Side-chain choices for a minibinder against Spherulin-3A

This site on Spherulin-3A, from Physarum polycephalum, poses a problem of mixed chemistry. Its strands display phenylalanines and an isoleucine, while nearby loops mix aromatic rings with asparagines and an arginine. A binder must cover the oily surface without stranding polar groups away from water.

The target sequence: MSVCKGVSGNPAKGEVFLYKHVNFQGDSWKVTGNVYDFRSVSGLNDVVSSVKVGPNTKAFIFKDDRFNGNFIRLEESSQVTDLTTRNLNDAISSIIVATFESA

The starting design, a helical binder of 76 residues: QELLQASARFKFSPGVDRSDPDALQAEVEQFMDEKGMSASKRREVRKHVKKVKARAGSLSPEQLANEMRASLIVAQ

The predicted pose of the binder on its target:
């Protein structure tokens, strides 16, 4: 499965941690691959407020399913403490996750 | 940044055979030509396309098309 509920610590390469509340609080999910529609994962759709991205990992989070609508790119090892600053709080419906090698 | 936005808005032709990975790749290649992508960007896109084609048998036509489009996006 590309999504597992519950995380601890910080994400490894290829991992993105999603959190229900700001500042990495509340219910959490580990994402390791593309998710076409968050509605296919119990409790995930339109609830995410903060995010951590692993090293050597890019993520693209989209407002609509199937990689559509407004989106932002999240760089490796980045954290977003509050998605309301990006106009994406409680609005994410799909994600692309990709890894890359350092130069 | 302009290329990332263009890639995210990329759409396959309505008539393309979404079950045919080679037909989908041809439209991705045409997009890269139209945008004048550098050789290194094209190489990165093709690396992801190759991974998608290796999994094509396990994807629905819609999923295959989405994964091919994602190959453009992730390279940016």
């Amino acid at each position: 499965m590309s999504v597992c509920k519950g995380v601890s610590g910080n994400p490894a390469k290829g991992e993105v941690f999603l959190y229900k509340h700001v500042n990495f609080q509340g219910d959490s999910w580990k994402v390791t691959g593309n998710v076409y529609d968050f509605r296919s994962v119990s409790g995930l759709n339109d609830v995410v407020s903060s995010v951590k991205v692993g090293p050597n990992t890019k993520a693209f989070i989209f407002k609509d399913d199937r990689f559509n609508g407004n989106f932002i790119r999240l760089e490796e090892s980045s954290q977003v403490t509050d998605l309301t600053t990006r106009n994406l709080n409680d609005a994410i419906s799909s994600i692309i996750v990709a890894t890359f090698e350092s130069a | 940044q302009e290329l990332l936005q263009a890639s995210a808005r990329f759409k396959f032709s309505p008539g393309v055979d979404r079950s045919d990975p080679d037909a989908l790749q041809a439209e991705v290649e045409q997009f890269m030509d139209e945008k004048g992508m550098s050789a290194s960007k094209r190489r990165e896109v093709r690396k992801h396309v190759k991974k998608v084609k290796a999994r094509a048998g396990s994807l629905s036509p819609e999923q295959l098309a989405n994964e091919m489009r994602a190959s453009l996006i992730v390279a940016q």

All structures and binding outcomes here are computed, not measured. Each round edits the baseline, meaning the best design so far.

Problem 1. With Leu4 to Ile and Lys11 to Thr, does the binder retain less predicted affinity than the baseline?

Solution. Yes, far less. In helix 1, Leu4 rests against target Phe60 and Phe71, whereas Ile reaches only Phe71. In the following loop, the short Thr loses lysine's hydrogen bond to target Asn68. Either loss could matter, and neither edit is kept.

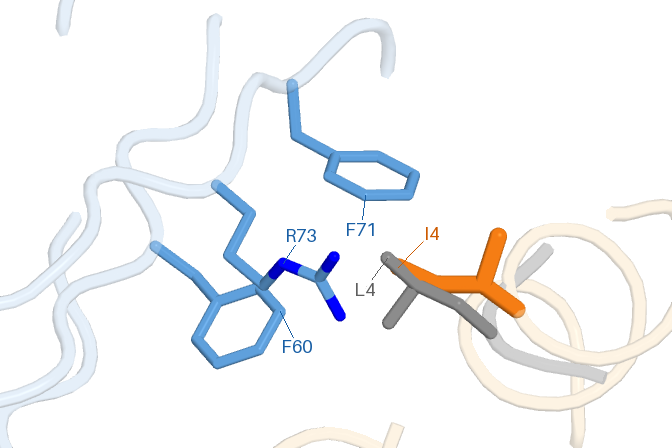
Leu4 to Ile near target Phe60, Phe71 and Arg73, with the old side chain gray, the new one orange and target residues blue. The close-ups each come from a single predicted structure, whose polar contacts are dashed; the text goes by what most predictions agree on, which may be fewer bonds.

Problem 2. Would the binder bind better or worse after Lys11 to Arg?

Solution. Better, by prediction. Both side chains hydrogen-bond to target Asn68, so the contacts alone do not explain the gain. Arginine's broad guanidinium group may offer better bonding geometry. Arg11 joins the baseline.

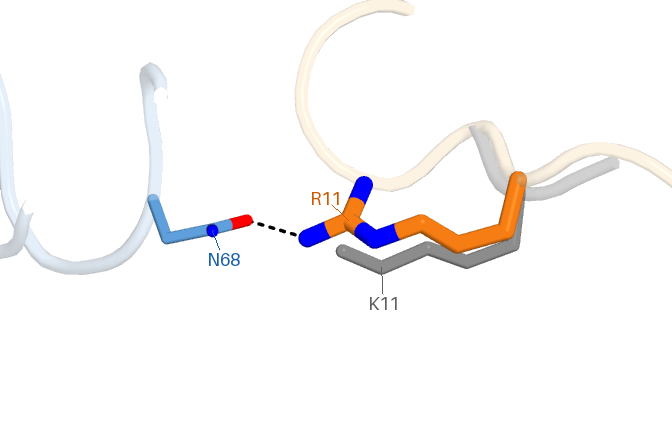
Lys11 to Arg beside target Asn68.

Problem 3. Is it true that Gln63 to Leu would leave binding unaffected?

Solution. No, predicted binding drops sharply. This helix 4 position still touches target Tyr36, but binder Asn66 loses its contacts with target Tyr36 and Phe67. Glutamine's polar tip may suit this loop surface better than a branched hydrocarbon. Gln63 stays.

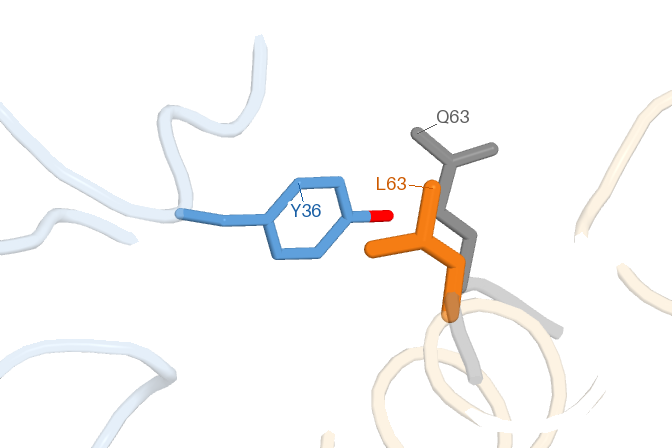
Gln63 to Leu beside target Tyr36.

Problem 4. Does the variant with Gln5 to Met and Val74 to Ile show enhanced affinity over the baseline?

Solution. No, predicted affinity is comparable. Met5 lies against target Phe71, as glutamine does. Near the end of helix 4, Ile74 trades target Phe60 for Ile96, keeping its contact with Ala98 and its backbone hydrogen bond to Lys58. The added hydrophobicity seems to buy nothing, and the baseline stands.

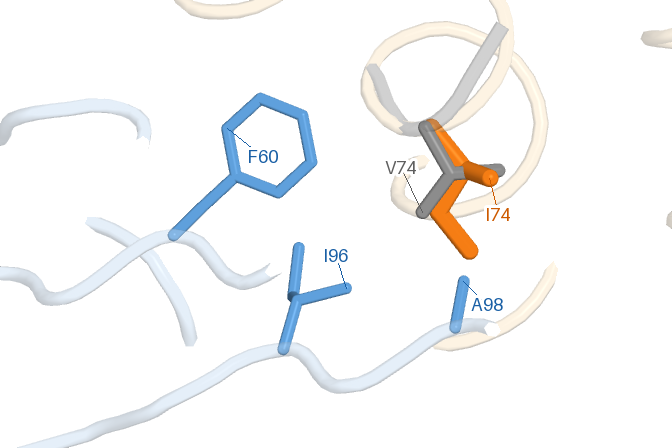
Val74 to Ile among target Phe60, Ile96 and Ala98.

Problem 5. Is binding lost with Arg69 to His?

Solution. Yes, modelled binding declines steeply. From helix 4, Arg69 hydrogen-bonds to the backbone of target Arg66 and Phe67. Histidine still touches Phe67 but makes neither bond, probably because it is too short. Binder Gln63 and Glu67 also lose their packing against target Tyr36. Arg69 is retained.

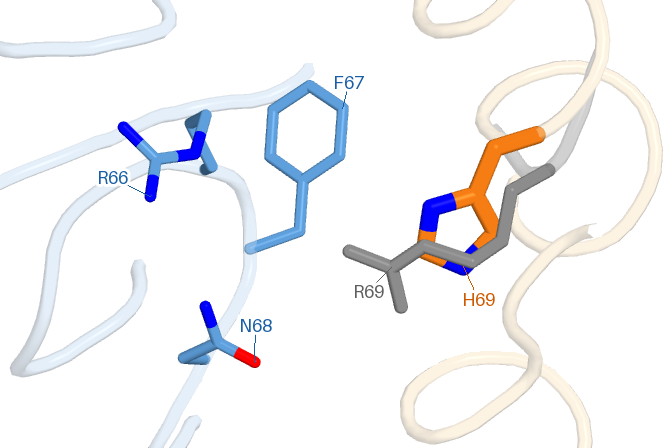
Arg69 to His near target Arg66, Phe67 and Asn68.

Problem 6. With Gln63 to Tyr and Glu67 to Trp, does the binder retain less affinity than the baseline?

Solution. Yes, it is predicted to retain much less. Tyr63 keeps the contact with target Tyr36. One helical turn along, Trp67 leans on target Asn34 and Phe67 but gives up glutamate's hydrogen bonds to Asn34 and Tyr36. That exchange is a plausible cause, though the edits are not separated. Both are dropped.

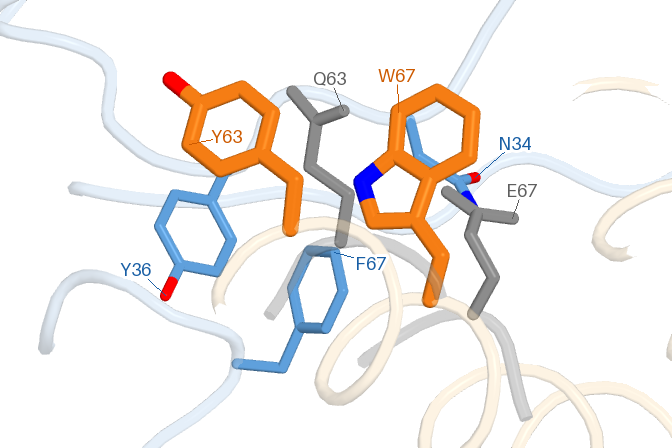
Glu67 to Trp and Gln63 to Tyr near target Asn34, Tyr36 and Phe67.

Problem 7. Would the binder bind better or worse after Ala75 to Tyr?

Solution. Far worse, the prediction says. Ala75, at the end of helix 4, only grazes target Lys58, and tyrosine finds no lasting partner. Binder Val74 loses its backbone bond to target Lys58 and its contact with Phe60, while binder Gln5 leaves target Phe71. The large ring appears to unseat its neighbours, so Ala75 stays.

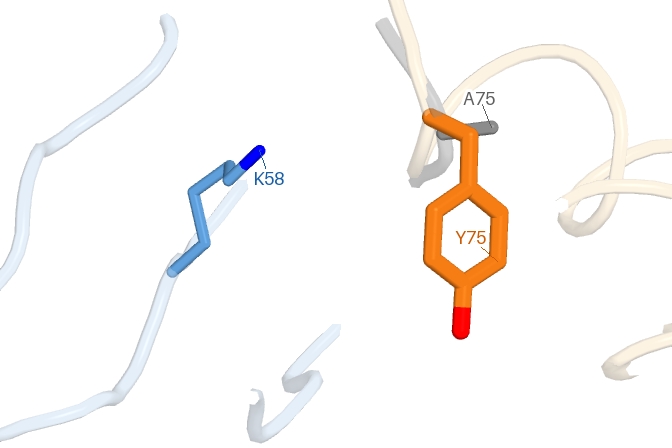
Ala75 to Tyr beside target Lys58.

Problem 8. Is it true that His48 to Trp with Ile73 to Tyr would leave binding unaffected?

Solution. No, computed binding falls a long way. In helix 3, His48 hardly reaches the target, whereas Trp meets target Asn34, Val97 and Ala98. In helix 4, Tyr73 keeps target Phe60 and Ile96 and adds Phe62 and Phe71. However, binder Gln5 and Ala8 both lose target Phe71, suggesting that the added bulk displaces helix 1. New contacts can cost old ones, and neither edit is kept.

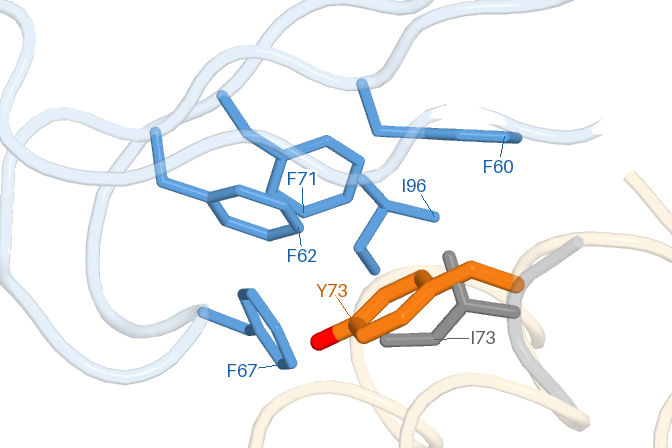
Ile73 to Tyr among target Phe60, Phe62, Phe67, Phe71 and Ile96.

Problem 9. Does the Leu4 to Trp variant show enhanced affinity over the baseline?

Solution. No, predicted affinity is greatly diminished. In the baseline, Leu4 nestles against target Phe60, Phe71 and Arg73. Tryptophan keeps only Arg73, so its rigid double ring probably cannot fit where leucine meets both phenylalanines. Leu4 remains.

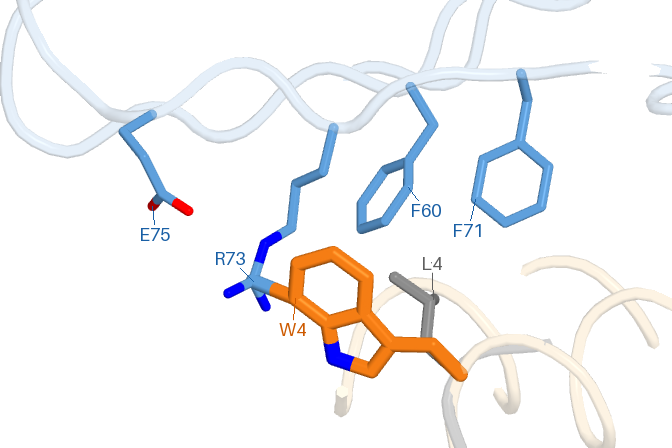
Leu4 to Trp near target Phe60, Phe71, Arg73 and Glu75.

Problem 10. Is binding lost with Glu62 to Gln and Val74 to Leu?

Solution. Yes, predicted binding declines. In helix 4, Glu62 has no stable contact in this baseline, while Gln touches target Arg66. Leu74 keeps valine's partners and adds target Ile96. These contacts do not explain the decline, although removing a negative charge near an arginine could contribute. The baseline is unchanged.

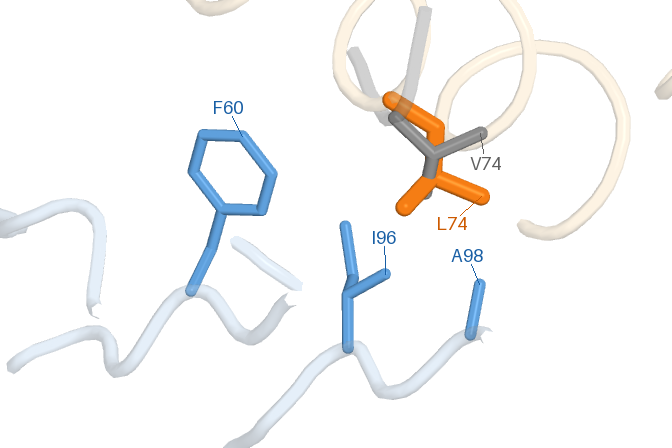
Val74 to Leu among target Phe60, Ile96 and Ala98.

Problem 11. With His48 to Ile and Glu67 to Trp, does the binder retain less affinity than the baseline?

Solution. Yes, far less is expected. The variant cannot be placed reliably on the target, so its contacts are unknown. It shares Trp67 with round 6, which casts suspicion on replacing the acid that bonds to target Asn34 and Tyr36, without clearing Ile48. Both edits are set aside.

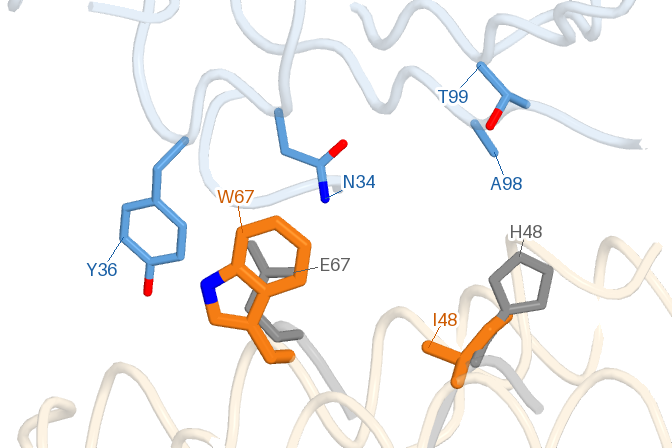
Glu67 to Trp and His48 to Ile with target Asn34, Tyr36, Ala98 and Thr99.

Problem 12. Would the binder bind better or worse after His48 to Tyr and Glu67 to Leu?

Solution. Much worse, as modelled. Tyr48 gains a hydrogen bond to target Asn34. Leu67 still touches target Tyr36, but its hydrocarbon cannot hydrogen-bond to either residue. The new bond apparently does not replace those lost, though Tyr48 may carry its own cost. The baseline holds.

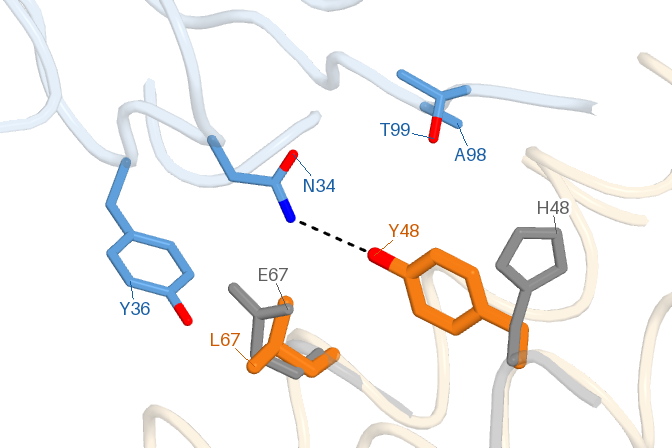
Glu67 to Leu and His48 to Tyr with target Asn34, Tyr36, Ala98 and Thr99.

Problem 13. Is it true that Gln63 to Glu would leave binding unaffected?

Solution. Yes, predicted binding is essentially unaffected. Glu63 still lies against target Tyr36, although binder Arg69 loses its packing against target Phe67. Taken with round 3, this suggests that a slender, polar-tipped side chain suits position 63, charged or not. The baseline keeps Gln63.

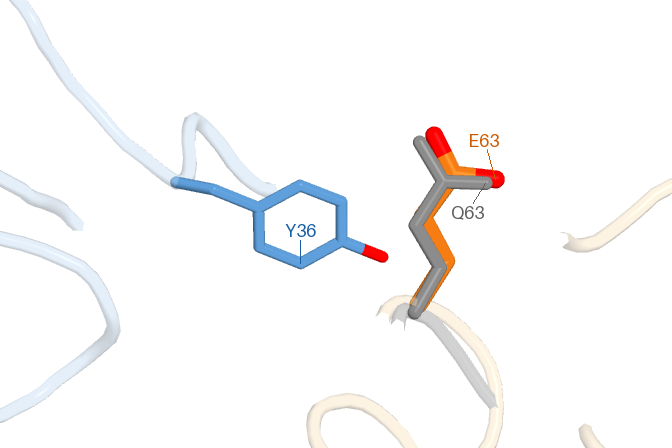
Gln63 to Glu beside target Tyr36.

Problem 14. Does the variant with Gln5 to Tyr and Val74 to Met show enhanced affinity over the baseline?

Solution. No, computed affinity is comparable. Tyr5 maintains the contact with target Phe71. Met74 exchanges target Phe60 for Ile96, preserving the Ala98 contact and the backbone bond to Lys58. As in round 4, both positions seem to tolerate these larger side chains without benefit. Neither edit is adopted.

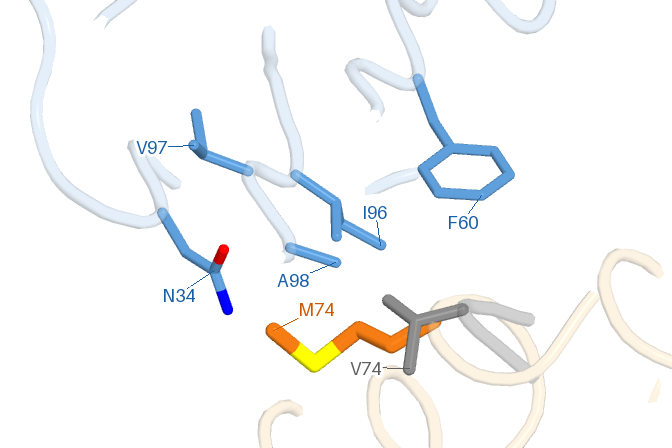
Val74 to Met near target Phe60, Ile96 and Ala98.

Problem 15. Is binding lost with Lys47 to Arg and Glu67 to Asp?

Solution. No, predicted binding improves. Asp67 preserves the hydrogen bonds to target Asn34 and Tyr36 and still rests against Tyr36. At position 47 in helix 3, neither side chain makes a persistent contact here. The shorter acid may make the same bonds while giving up less flexibility, but the contacts cannot assign credit. Both edits enter the baseline.

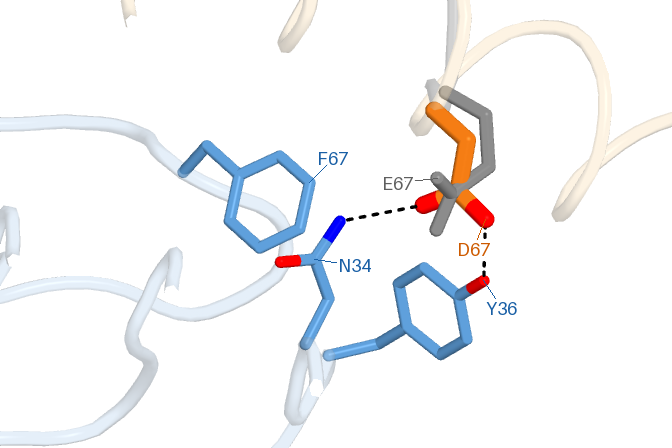
Glu67 to Asp near target Asn34, Tyr36 and Phe67.

Problem 16. With Lys41 to Leu and Val74 to Ala, does the binder retain less affinity than the baseline?

Solution. No, it is predicted to hold more. Position 41 in helix 3 has no regular target partner before or after. Ala74 gives up target Phe60 and Ala98 but keeps the backbone bond to Lys58, and binder Ile73 gains target Phe62. Alanine favors helices more than valine does and may let this end settle, though Leu41 could also contribute. Both edits are kept.

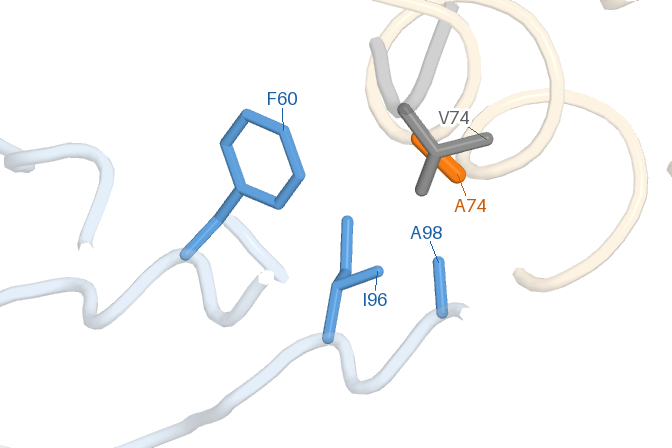
Val74 to Ala among target Phe60, Ile96 and Ala98.

The best design carries Lys11 to Arg, Lys41 to Leu, Lys47 to Arg, Glu67 to Asp and Val74 to Ala. It is predicted to bind far better than the start. In its confidently modelled interface, binder Arg47 and Lys51 hydrogen-bond to target Thr99, and binder Glu62 forms a salt bridge with target Arg66.

Its sequence: QELLQASARFRFSPGVDRSDPDALQAEVEQFMDEKGMSASLRREVRRHVKKVKARAGSLSPEQLANDMRASLIAAQ

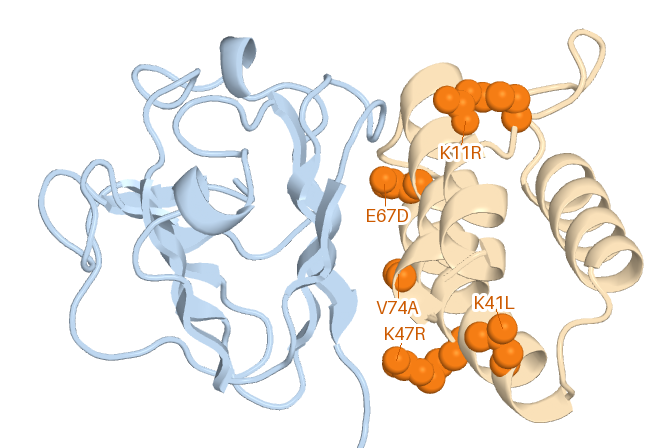
The final complex, with the target pale blue, the binder pale orange and side chains that differ from the start as orange spheres.

For the target's hydrophobic face, the predictions favor modest aliphatic side chains. Binder Leu4 spans target Phe60 and Phe71, with binder Ala8 also against Phe71. Binder Ala70 and Ile73 together cover target Phe60, Phe62, Phe67 and Ile96. Position 5 appears permissive, and position 74 can be small, since its bond to target Lys58 comes from the backbone.

Along the target's loops, the predictions favor polar groups of suitable reach: binder Arg11 for target Asn68, binder Arg69 for the backbone of target Arg66 and Phe67, Gln or Glu at 63 against target Tyr36, and an acid at 67, Asp in the best design, for target Asn34 and Tyr36. They disfavor hydrophobic replacements at 63 and 67, histidine at 69, and large rings at 4 and 75. Enlarging 48 and 73 together also fares poorly, even though it adds contacts.